Mutating a helical minibinder against an ABC transporter domain

The surface the binder covered on its target, an ABC transporter domain-containing protein, centred on a hydrophobic patch of leucine, valine, phenylalanine and proline. A basic loop lay on one side, and a mixed stretch of polar and nonpolar residues on another. All structures and outcomes here were computed, and reflect the quality of a predicted interface rather than any experiment.

Target sequence: MEKTEEKLLDIQDLRVHFHTRHGVVKAVDGVSFGLERGEVLGIVGESGSGKSVTCLSVLGLLPAPPARIESGRALLAGRDLLTLDAESLRRVRGKSISMIFQEPMTSLNPYLKIGVQLVETLRAHEAIAAEAARARAIRMLDRVGIADAGIRMDGYPHELSGGMRQRVMIAMALLTQPDILIADEPTTALDVTIQAQILELIRELKAEFGMAVILISHAMGVVAEMSDRILVMYAGRVVEQGNPGEIFRHPAHPYTKALIDSMPNPNASADRLPAIAGTPPDLARLPAGCAFAPRCGFARPVCRETDPDERTRPASETPALGAPEALTRPGSPTRSAEPGHAFRCHVDI

Starting binder: MTKEEFEKIVEEFQEKLYEVIMESDDKDFDEEKLKKLYLKALKKIVDFFKENSDSYSPEDLLDFIDELFEAFVKYRFAIIILKQ

Predicted complex (target, then binder):
């Protein structure tokens, strides 16, 4: 009883470094956040910001060595995933936490029939007769929009369009009805029409199953549309978080502002697309102070000397853009200890 | 053939990746080359299972496929982090 009222996932001061012959790469360096049941949390940032490493380290999906978890805890309903051996953690993957990846062909075995993969994945996690497992797999394929699902069970992934492969991957990830779905760049390889369909499918299934979602994307627009709360990551740290409305109206961190400013604008010239000036830092040789300072148009001398503390802004009473109805209704669970609008910057922008 | 042969396929894949990614300065090794090695190893596992299906269940096959996929995911992100 008591455990259902705590954060579903609670990441506490997670630090994951890669120890290589060329130095120590601080891929994740003091990351903390929580996830509530039924919440969609978007994680956004440039490549190498630590978005995926954060999630993969918790699931034991990083090579160790060279990866080493230097510190932190990752509590799933009170149980620290970082203390589990490989076999125990493998049982968490695919049952309590499922993950879908950017490319369906790396998640779907091209040499096996679709039905074999679905049925045996389900039977690995449940005591279920093969015929019942087949029927359930067919219902899930139908639910994700695969026409003639029974026939498709006997087909191979290469016989499907890219959008259909994505739907089958989602079906496989959701067969066990996990508490958490981690979607890592789930639409990046798709055209915009198919992207919209996949995002809507994830939204519908999340509502139907009551699961929480961590959405990892480099596209601020996707995260803003889908998420109840956004984490902005830079150089292995969370530099800003808040609901989409607060983040878009009042970005507090210059990096967040730059990400928003770099979004496609239909009125802008196509040959001068906005980009964030400079290059991402070398994570093996991070600068003193704020890691964004070398690229920051608001940098002050203190930004090159001292690591910024976390600061907060008062939460807005105006309903946030993208906030789900369940989180804004009376009687919704409000057990989150997450700050409203928090950021790590010395200056006010 | 025994389950030791499946284990060897997975082990050889992991050792190859560790060598290329952690011990060599091969800056040309990328995600696409990793994917090709993964699919080759995966095909070997599936072909061996088909030739010996009376000796092994689909559950046995999926255990080895899961282990191979785990290694693929681990090293894919090592490339992303270490070879940027």
């Amino acid at each position: 009883m008591e455990k259902t009222e705590e954060k579903l996932l609670d990441i506490q001061d997670l630090r994951v470094h890669f120890h290589t012959r060329h130095g120590v790469v601080k891929a994740v360096d003091g990351v903390s956040f929580g996830l509530e049941r039924g919440e969609v949390l978007g994680i956004v940032g440039e490549s190498g910001s630590g978005k995926s490493v954060t999630c993969l380290s918790v699931l034991g999906l990083l090579p160790a060595p060279p990866a080493r978890i230097e510190s932190g805890r990752a509590l799933l309903a009170g149980r620290d995933l970082l203390t589990l051996d490989a076999e125990s953690l493998r049982r968490v993957r695919g049952k309590s936490i499922s993950m879908i990846f950017q490319e369906p062909m790396t998640s779907l075995n091209p040499y096996l029939k679709i039905g074999v993969q679905l049925v045996e994945t389900l039977r690995a996690h449940e005591a279920i007769a093969a015929e019942a497992a087949r029927a359930r797999a067919i219902r899930m394929l139908d639910r994700v929009g695969i026409a003639d699902a029974g026939i498709r069970m006997d087909g191979y992934p290469h016989e499907l369009s890219g959008g259909m492969r994505q739907r089958v991957m989602i079906a496989m990830a959701l067969l066990t009805q996990p508490d958490i779905l981690i979607a890592d760049e789930p639409t990046t390889a798709l055209d915009v029409t198919i992207q919209a369909q996949i995002l809507e499918l994830i939204r519908e299934l999340k509502a139907e199953f009551g699961m929480a979602v961590i959405l990892i994307s480099h596209a601020m627009g996707v995260v803003a549309e889908m998420s109840d709360r956004i984490l902005v990551m830079y150089a292995g740290r969370v530099v800003e978080q808040g609901n989409p409305g607060e983040i878009f109206r009042h970005p507090a961190h210059p990096y967040t502002k730059a990400l928003i400013d770099s979004m496609p604008n239909p009125n802008a010239s196509a040959d001068r697309l906005p980009a964030i000036a400079g290059t991402p830092p070398d994570l093996a040789r991070l600068p003193a102070g704020c890691a964004f300072a070398p690229r920051c148009g608001f940098a002050r001398p203190v930004c090159r000397e001292t690591d910024p503390d976390e600061r907060t802004r008062p939460a807005s009473e105006t309903p946030a853009l993208g906030a789900p109805e369940a989180l804004t209704r009376p009687g919704s669970p409000t057990r989150s200890a997450e700050p409203g609008h928090a950021f790590r910057c010395h200056v006010d922008i | 053939m025994t389950k030791e042969e499946f284990e060897k396929i997975v082990e050889e894949f992991q050792e190859k990746l560790y060598e290329v990614i952690m011990e060599s300065d091969d800056k040309d090794f990328d995600e696409e080359k990793l994917k090709k090695l993964y699919l080759k190893a995966l095909k070997k596992i599936v072909d061996f299972f088909k030739e010996n299906s009376d000796s092994y269940s689909p559950e046995d096959l999926l255990d080895f496929i899961d282990e191979l996929f785990e290694a693929f995911v681990k090293y894919r992100f090592a490339i992303i982090i270490l070879k940027q």

The 84-residue binder laid helix 3 across the patch, including target F18, L56, L61 and P63. Helix 2 followed target E103 to L112, while the end of helix 1 and the following loop met target R21 and H22. This design served as the first lead.

1. L39W and L42Y lowered computed binding. The two helix 2 leucines had rested against target N109, P110 and Y111, and the mutant could not be placed reliably. Aromatic rings may have been too bulky for that loop.

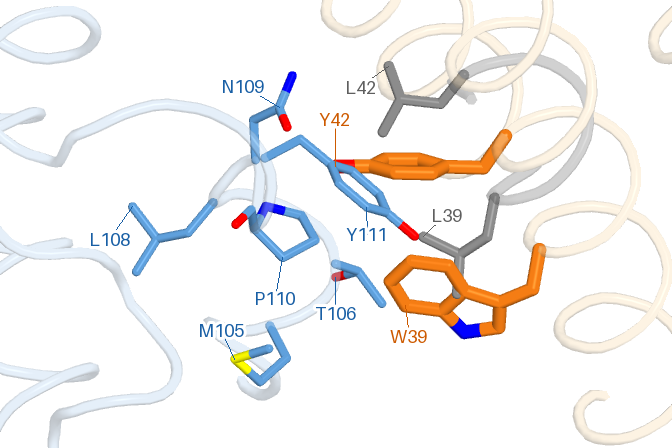
L42Y and L39W beside target N109, P110 and Y111, with old side chains in gray, new ones in orange and target residues in blue. Here and below, any dashes link polar atoms that lie close in one sampled model; the text counts only contacts that most of the models share.

2. P58I, E59W, F72D and F77V left computed binding about level, and the starting design remained the current lead. Along helix 3, I58 left target E120, W59 reached target R123, D72 only grazed target T106, and V77 kept target L56 but lost S52. Binder Y38 gained a hydrogen bond to the target T106 backbone, so gains may have offset losses.

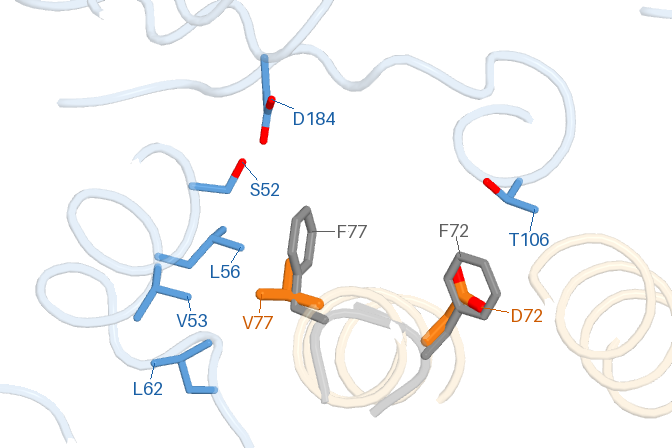
F77V and F72D with target S52, L56 and T106.

3. With F72Q, V73Y, K74V and Q84T, computed binding fell sharply. Binder V73 had sat against target L61 and F101, and binder K74 along target L61 to P63. No dependable complex emerged. Tyrosine might have crowded the first site and valine fallen short of the second, but the four mutations were not separated.

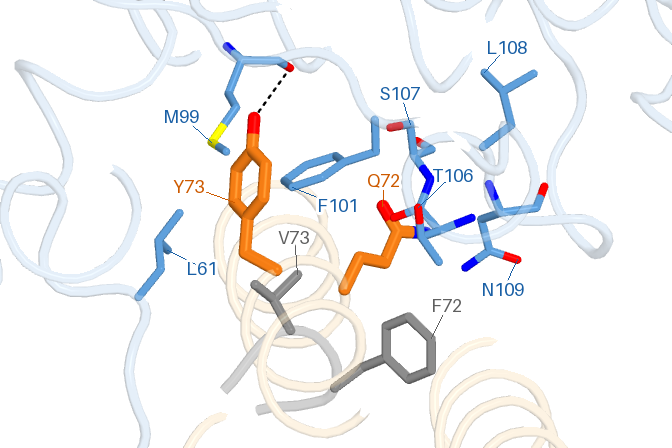
V73Y and F72Q near target L61, F101 and T106.

4. M22L, Y38S, L42R and V73F sent computed binding far down, leaving the binder's position uncertain. Arginine put a charge where leucine had met target N109 and Y111, and phenylalanine added bulk facing target L61. Either could have contributed.

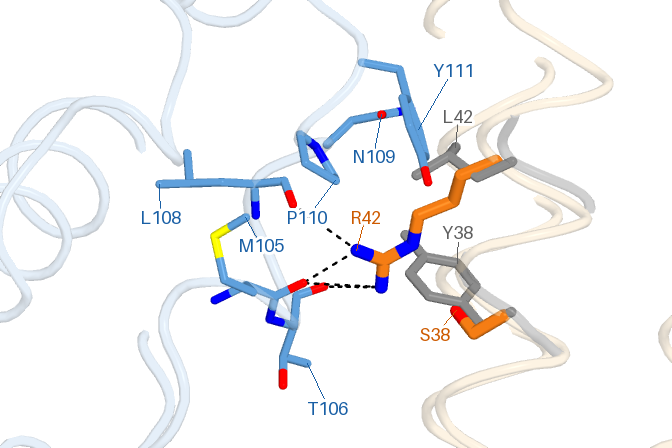
L42R and Y38S facing target T106, N109 and Y111.

5. Computed binding went down with K43I and I65S. Binder K43 had leaned on target Y111, while binder I65 only brushed target N109 and L112. With no trustworthy model of the mutant complex, these modest contacts explained little, although serine may have loosened the binder's own helical packing.

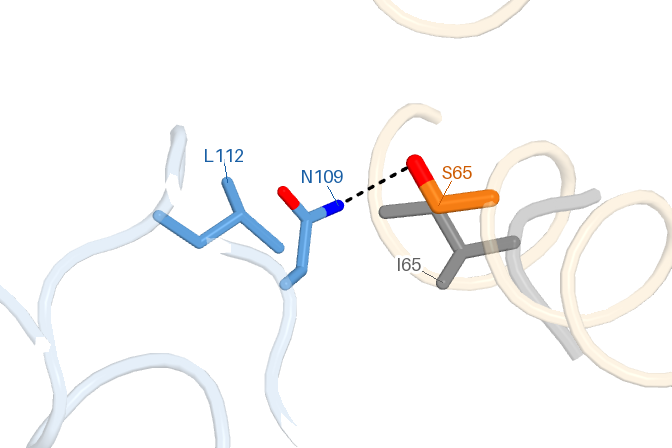
I65S next to target N109 and L112.

6. M22V and D25E reduced computed binding. Binder residue 22 traded its contact with target P66 for a main-chain hydrogen bond to target R21, and binder E23 lost its own. E25 kept the salt bridge to R21, while binder D26 added another and took over the hydrogen bond to target H22. The loop remained well engaged, so the contacts did not clearly explain the decline.

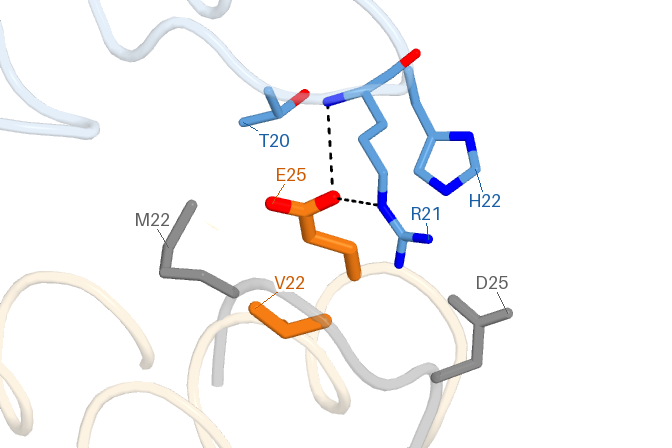
D25E and M22V at target T20, R21 and H22, with the old binder laid onto the new pose.

7. L39K, L62V, E70D and L82F produced a large drop in computed binding. Binder E70 had formed salt bridges with target R90 and R93, and binder L82 had nestled among target F18, T20 and V25. The mutant found no convincing placement. Aspartate keeps the charge but has less reach, one possible cost among several.

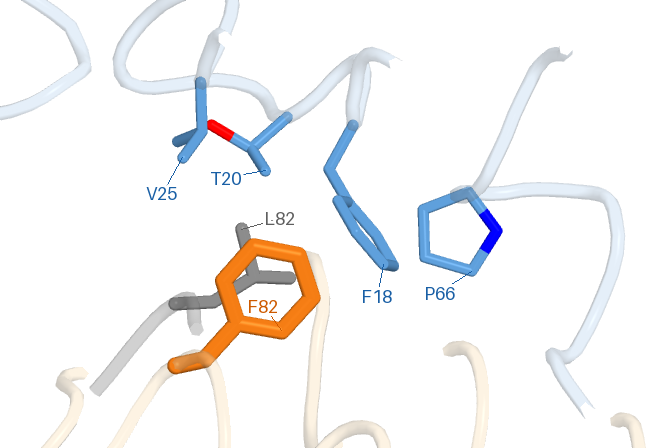
L82F among target F18, T20 and V25.

8. After L39F, L62F, K74L and F77M, computed binding was lower and the docking uncertain. Binder K74 and F77 had covered target L61 to P63, S52 and L56. All the replacements were hydrophobic, which suggested that greasiness alone was not enough for this surface.

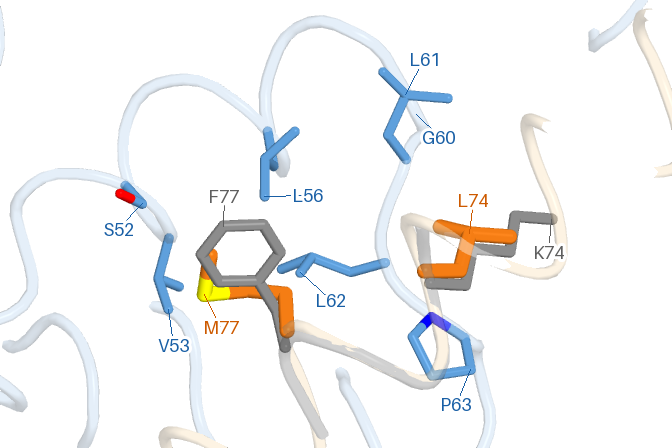
K74L and F77M by target S52, L56, L61 and P63.

9. P58K and Y75V made no appreciable difference to computed binding and were not kept. K58 touched target E120 as the proline had, without a salt bridge, and V75 gave up the tyrosine's contact with target P63. Both positions appeared fairly tolerant.

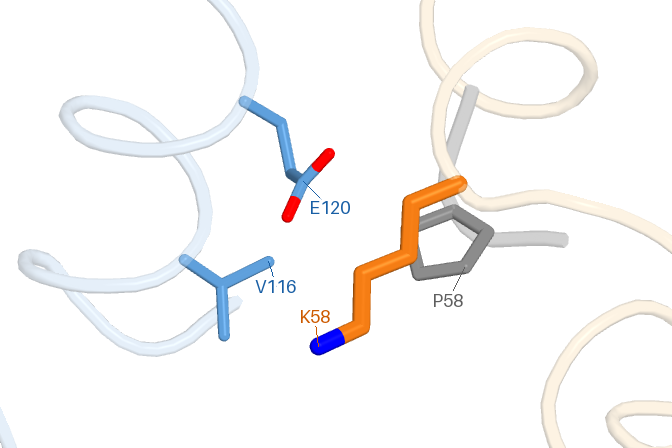
P58K beside target V116 and E120.

10. P58H, E59Y, F72W and K74D drove computed binding steeply down. The new contacts could not be read with confidence. A short carboxylate seemed a poor substitute for the lysine's long aliphatic stem against target L61 to P63, though tryptophan could also have crowded target T106.

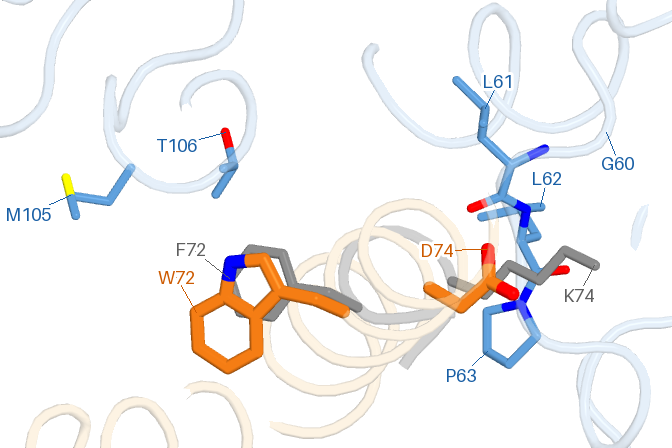
K74D and F72W with target L61, L62, P63 and T106.

11. Under V73A and F77L, computed binding declined, and no reliable pose remained. Both mutations shrank side chains that had covered target L56, L61 and F101. Since a smaller residue 77 had been tolerated in step 2, suspicion fell more on V73A, without proof.

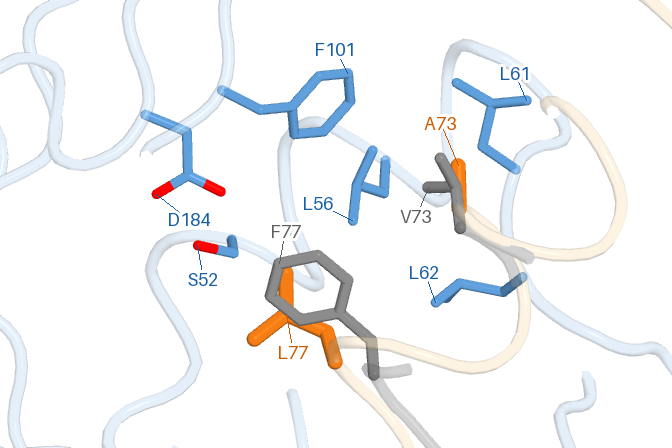
F77L and V73A over target L56, L61 and F101.

12. M22E, E70Y, V73K and K74A cut computed binding heavily. Together they removed the acid paired with target R90 and R93, put a charge opposite target L61 and F101, and truncated the side chain lying along target L61 to P63. Any of these might explain why the binder no longer settled into a credible position.

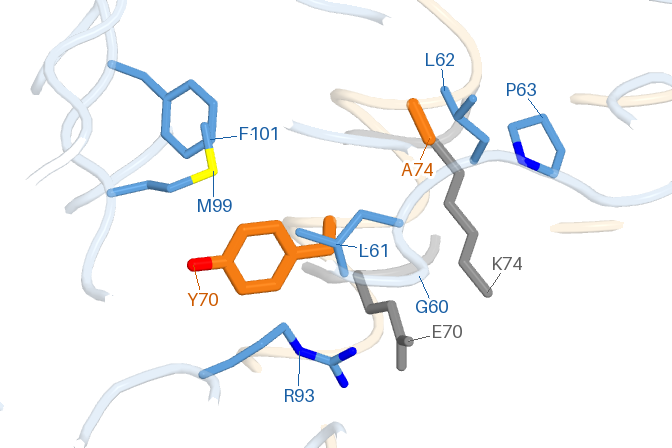
K74A and E70Y near target L61, P63 and R93.

13. With M22Q, E23D, D26Y and F69H, computed binding went up, and this design became the current lead. Where methionine had touched target P66, Q22 hydrogen-bonded to the backbone of target H19 and R21. D23 replaced a main-chain hydrogen bond to R21 with a salt bridge, binder E19 added another, and binder Y18 settled on target P65 and P66. Y26 made no stable contact, and H69 kept only target S107 of the phenylalanine's partners. An amide and acids plausibly suited the basic loop and its accessible backbone, but no single mutation could be credited.

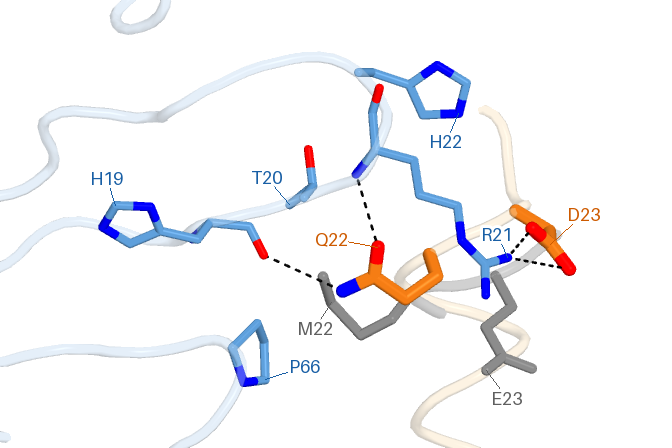
M22Q and E23D at target H19, T20, R21, H22 and P66.

14. S24A and F77N raised computed binding over the new lead, and both were carried forward. A24 rested on target H22, which serine had only skimmed. Binder F77 had by then been touching target L56, F101 and T106; N77 kept L56 and hydrogen-bonded to the target L61 backbone. Satisfying a main-chain group within a nonpolar patch may have helped, though S24A could share the credit. The gain came despite binder E31 approaching the like-charged target E103.

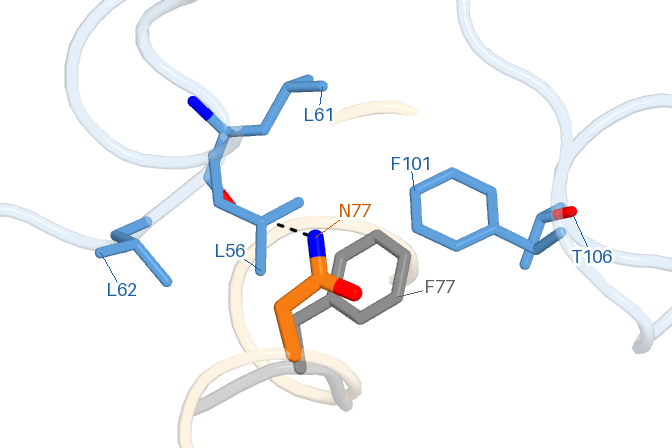
F77N with target L56, L61, F101 and T106.

15. L62I and D66N held computed binding roughly steady, so the current lead stood. Isoleucine loosened the leucine's contacts with target L112 and E120, while N66 gained a hydrogen bond to E120 where aspartate had no stable partner. Binder Y38 also bonded to target N109, but binder L39 lost target M105 and P110. The changes may simply have cancelled.

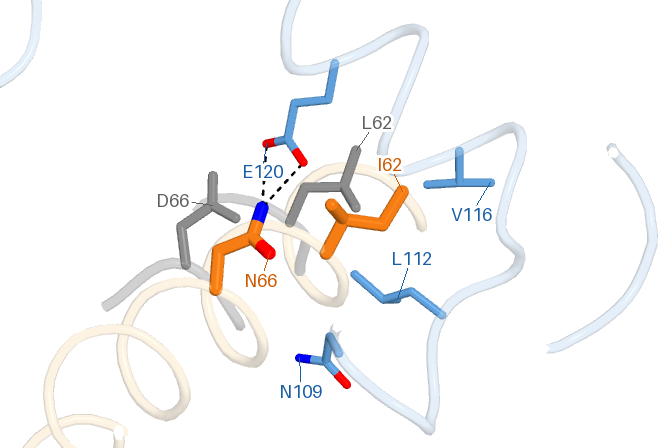
L62I and D66N near target L112, V116 and E120.

The best design came from step 14 and carried M22Q, E23D, S24A, D26Y, F69H and F77N. Its computed binding was far above that of the start, and its interface was confidently predicted.

Final binder: MTKEEFEKIVEEFQEKLYEVIQDADYKDFDEEKLKKLYLKALKKIVDFFKENSDSYSPEDLLDFIDELHEAFVKYRNAIIILKQ

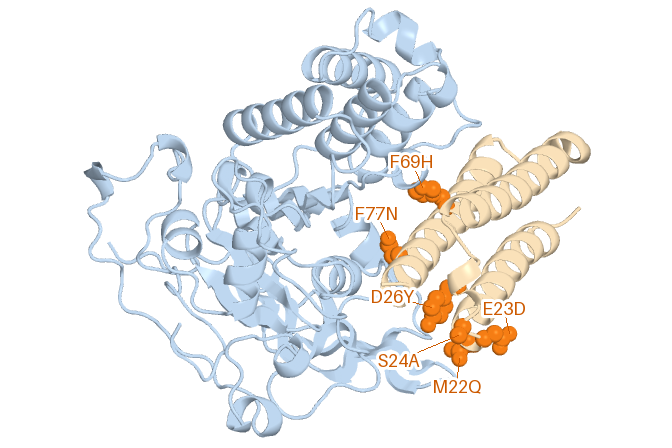
The final complex, with the target in pale blue, the binder in pale orange and mutated side chains as orange spheres.

Overall, the predictions favored closely fitted hydrophobic packing together with polar side chains that reached the target's backbone. At the basic loop, that meant an amide at binder position 22, acids at 19 and 23 for target R21, and alanine at 24 against target H22. On helix 3, N77 bonded to the backbone of target L61, H69 to that of target M105 and T106, and E70 paired with target R90 and R93. Nonpolar binder residues A78, I81 and L82 covered target F18, while binder K35 paired with target E103.

The predictions also favored keeping binder L39 and L42 at target P110 and Y111, along with a compact V73, a long K74 and the glutamate at 70. Every step that altered one of these five lowered computed binding, although always alongside other mutations. Added bulk or charge at 39, 42 and 73, and shortening at 70, 73 and 74, therefore looked best avoided, whereas positions 58 and 75 seemed more forgiving.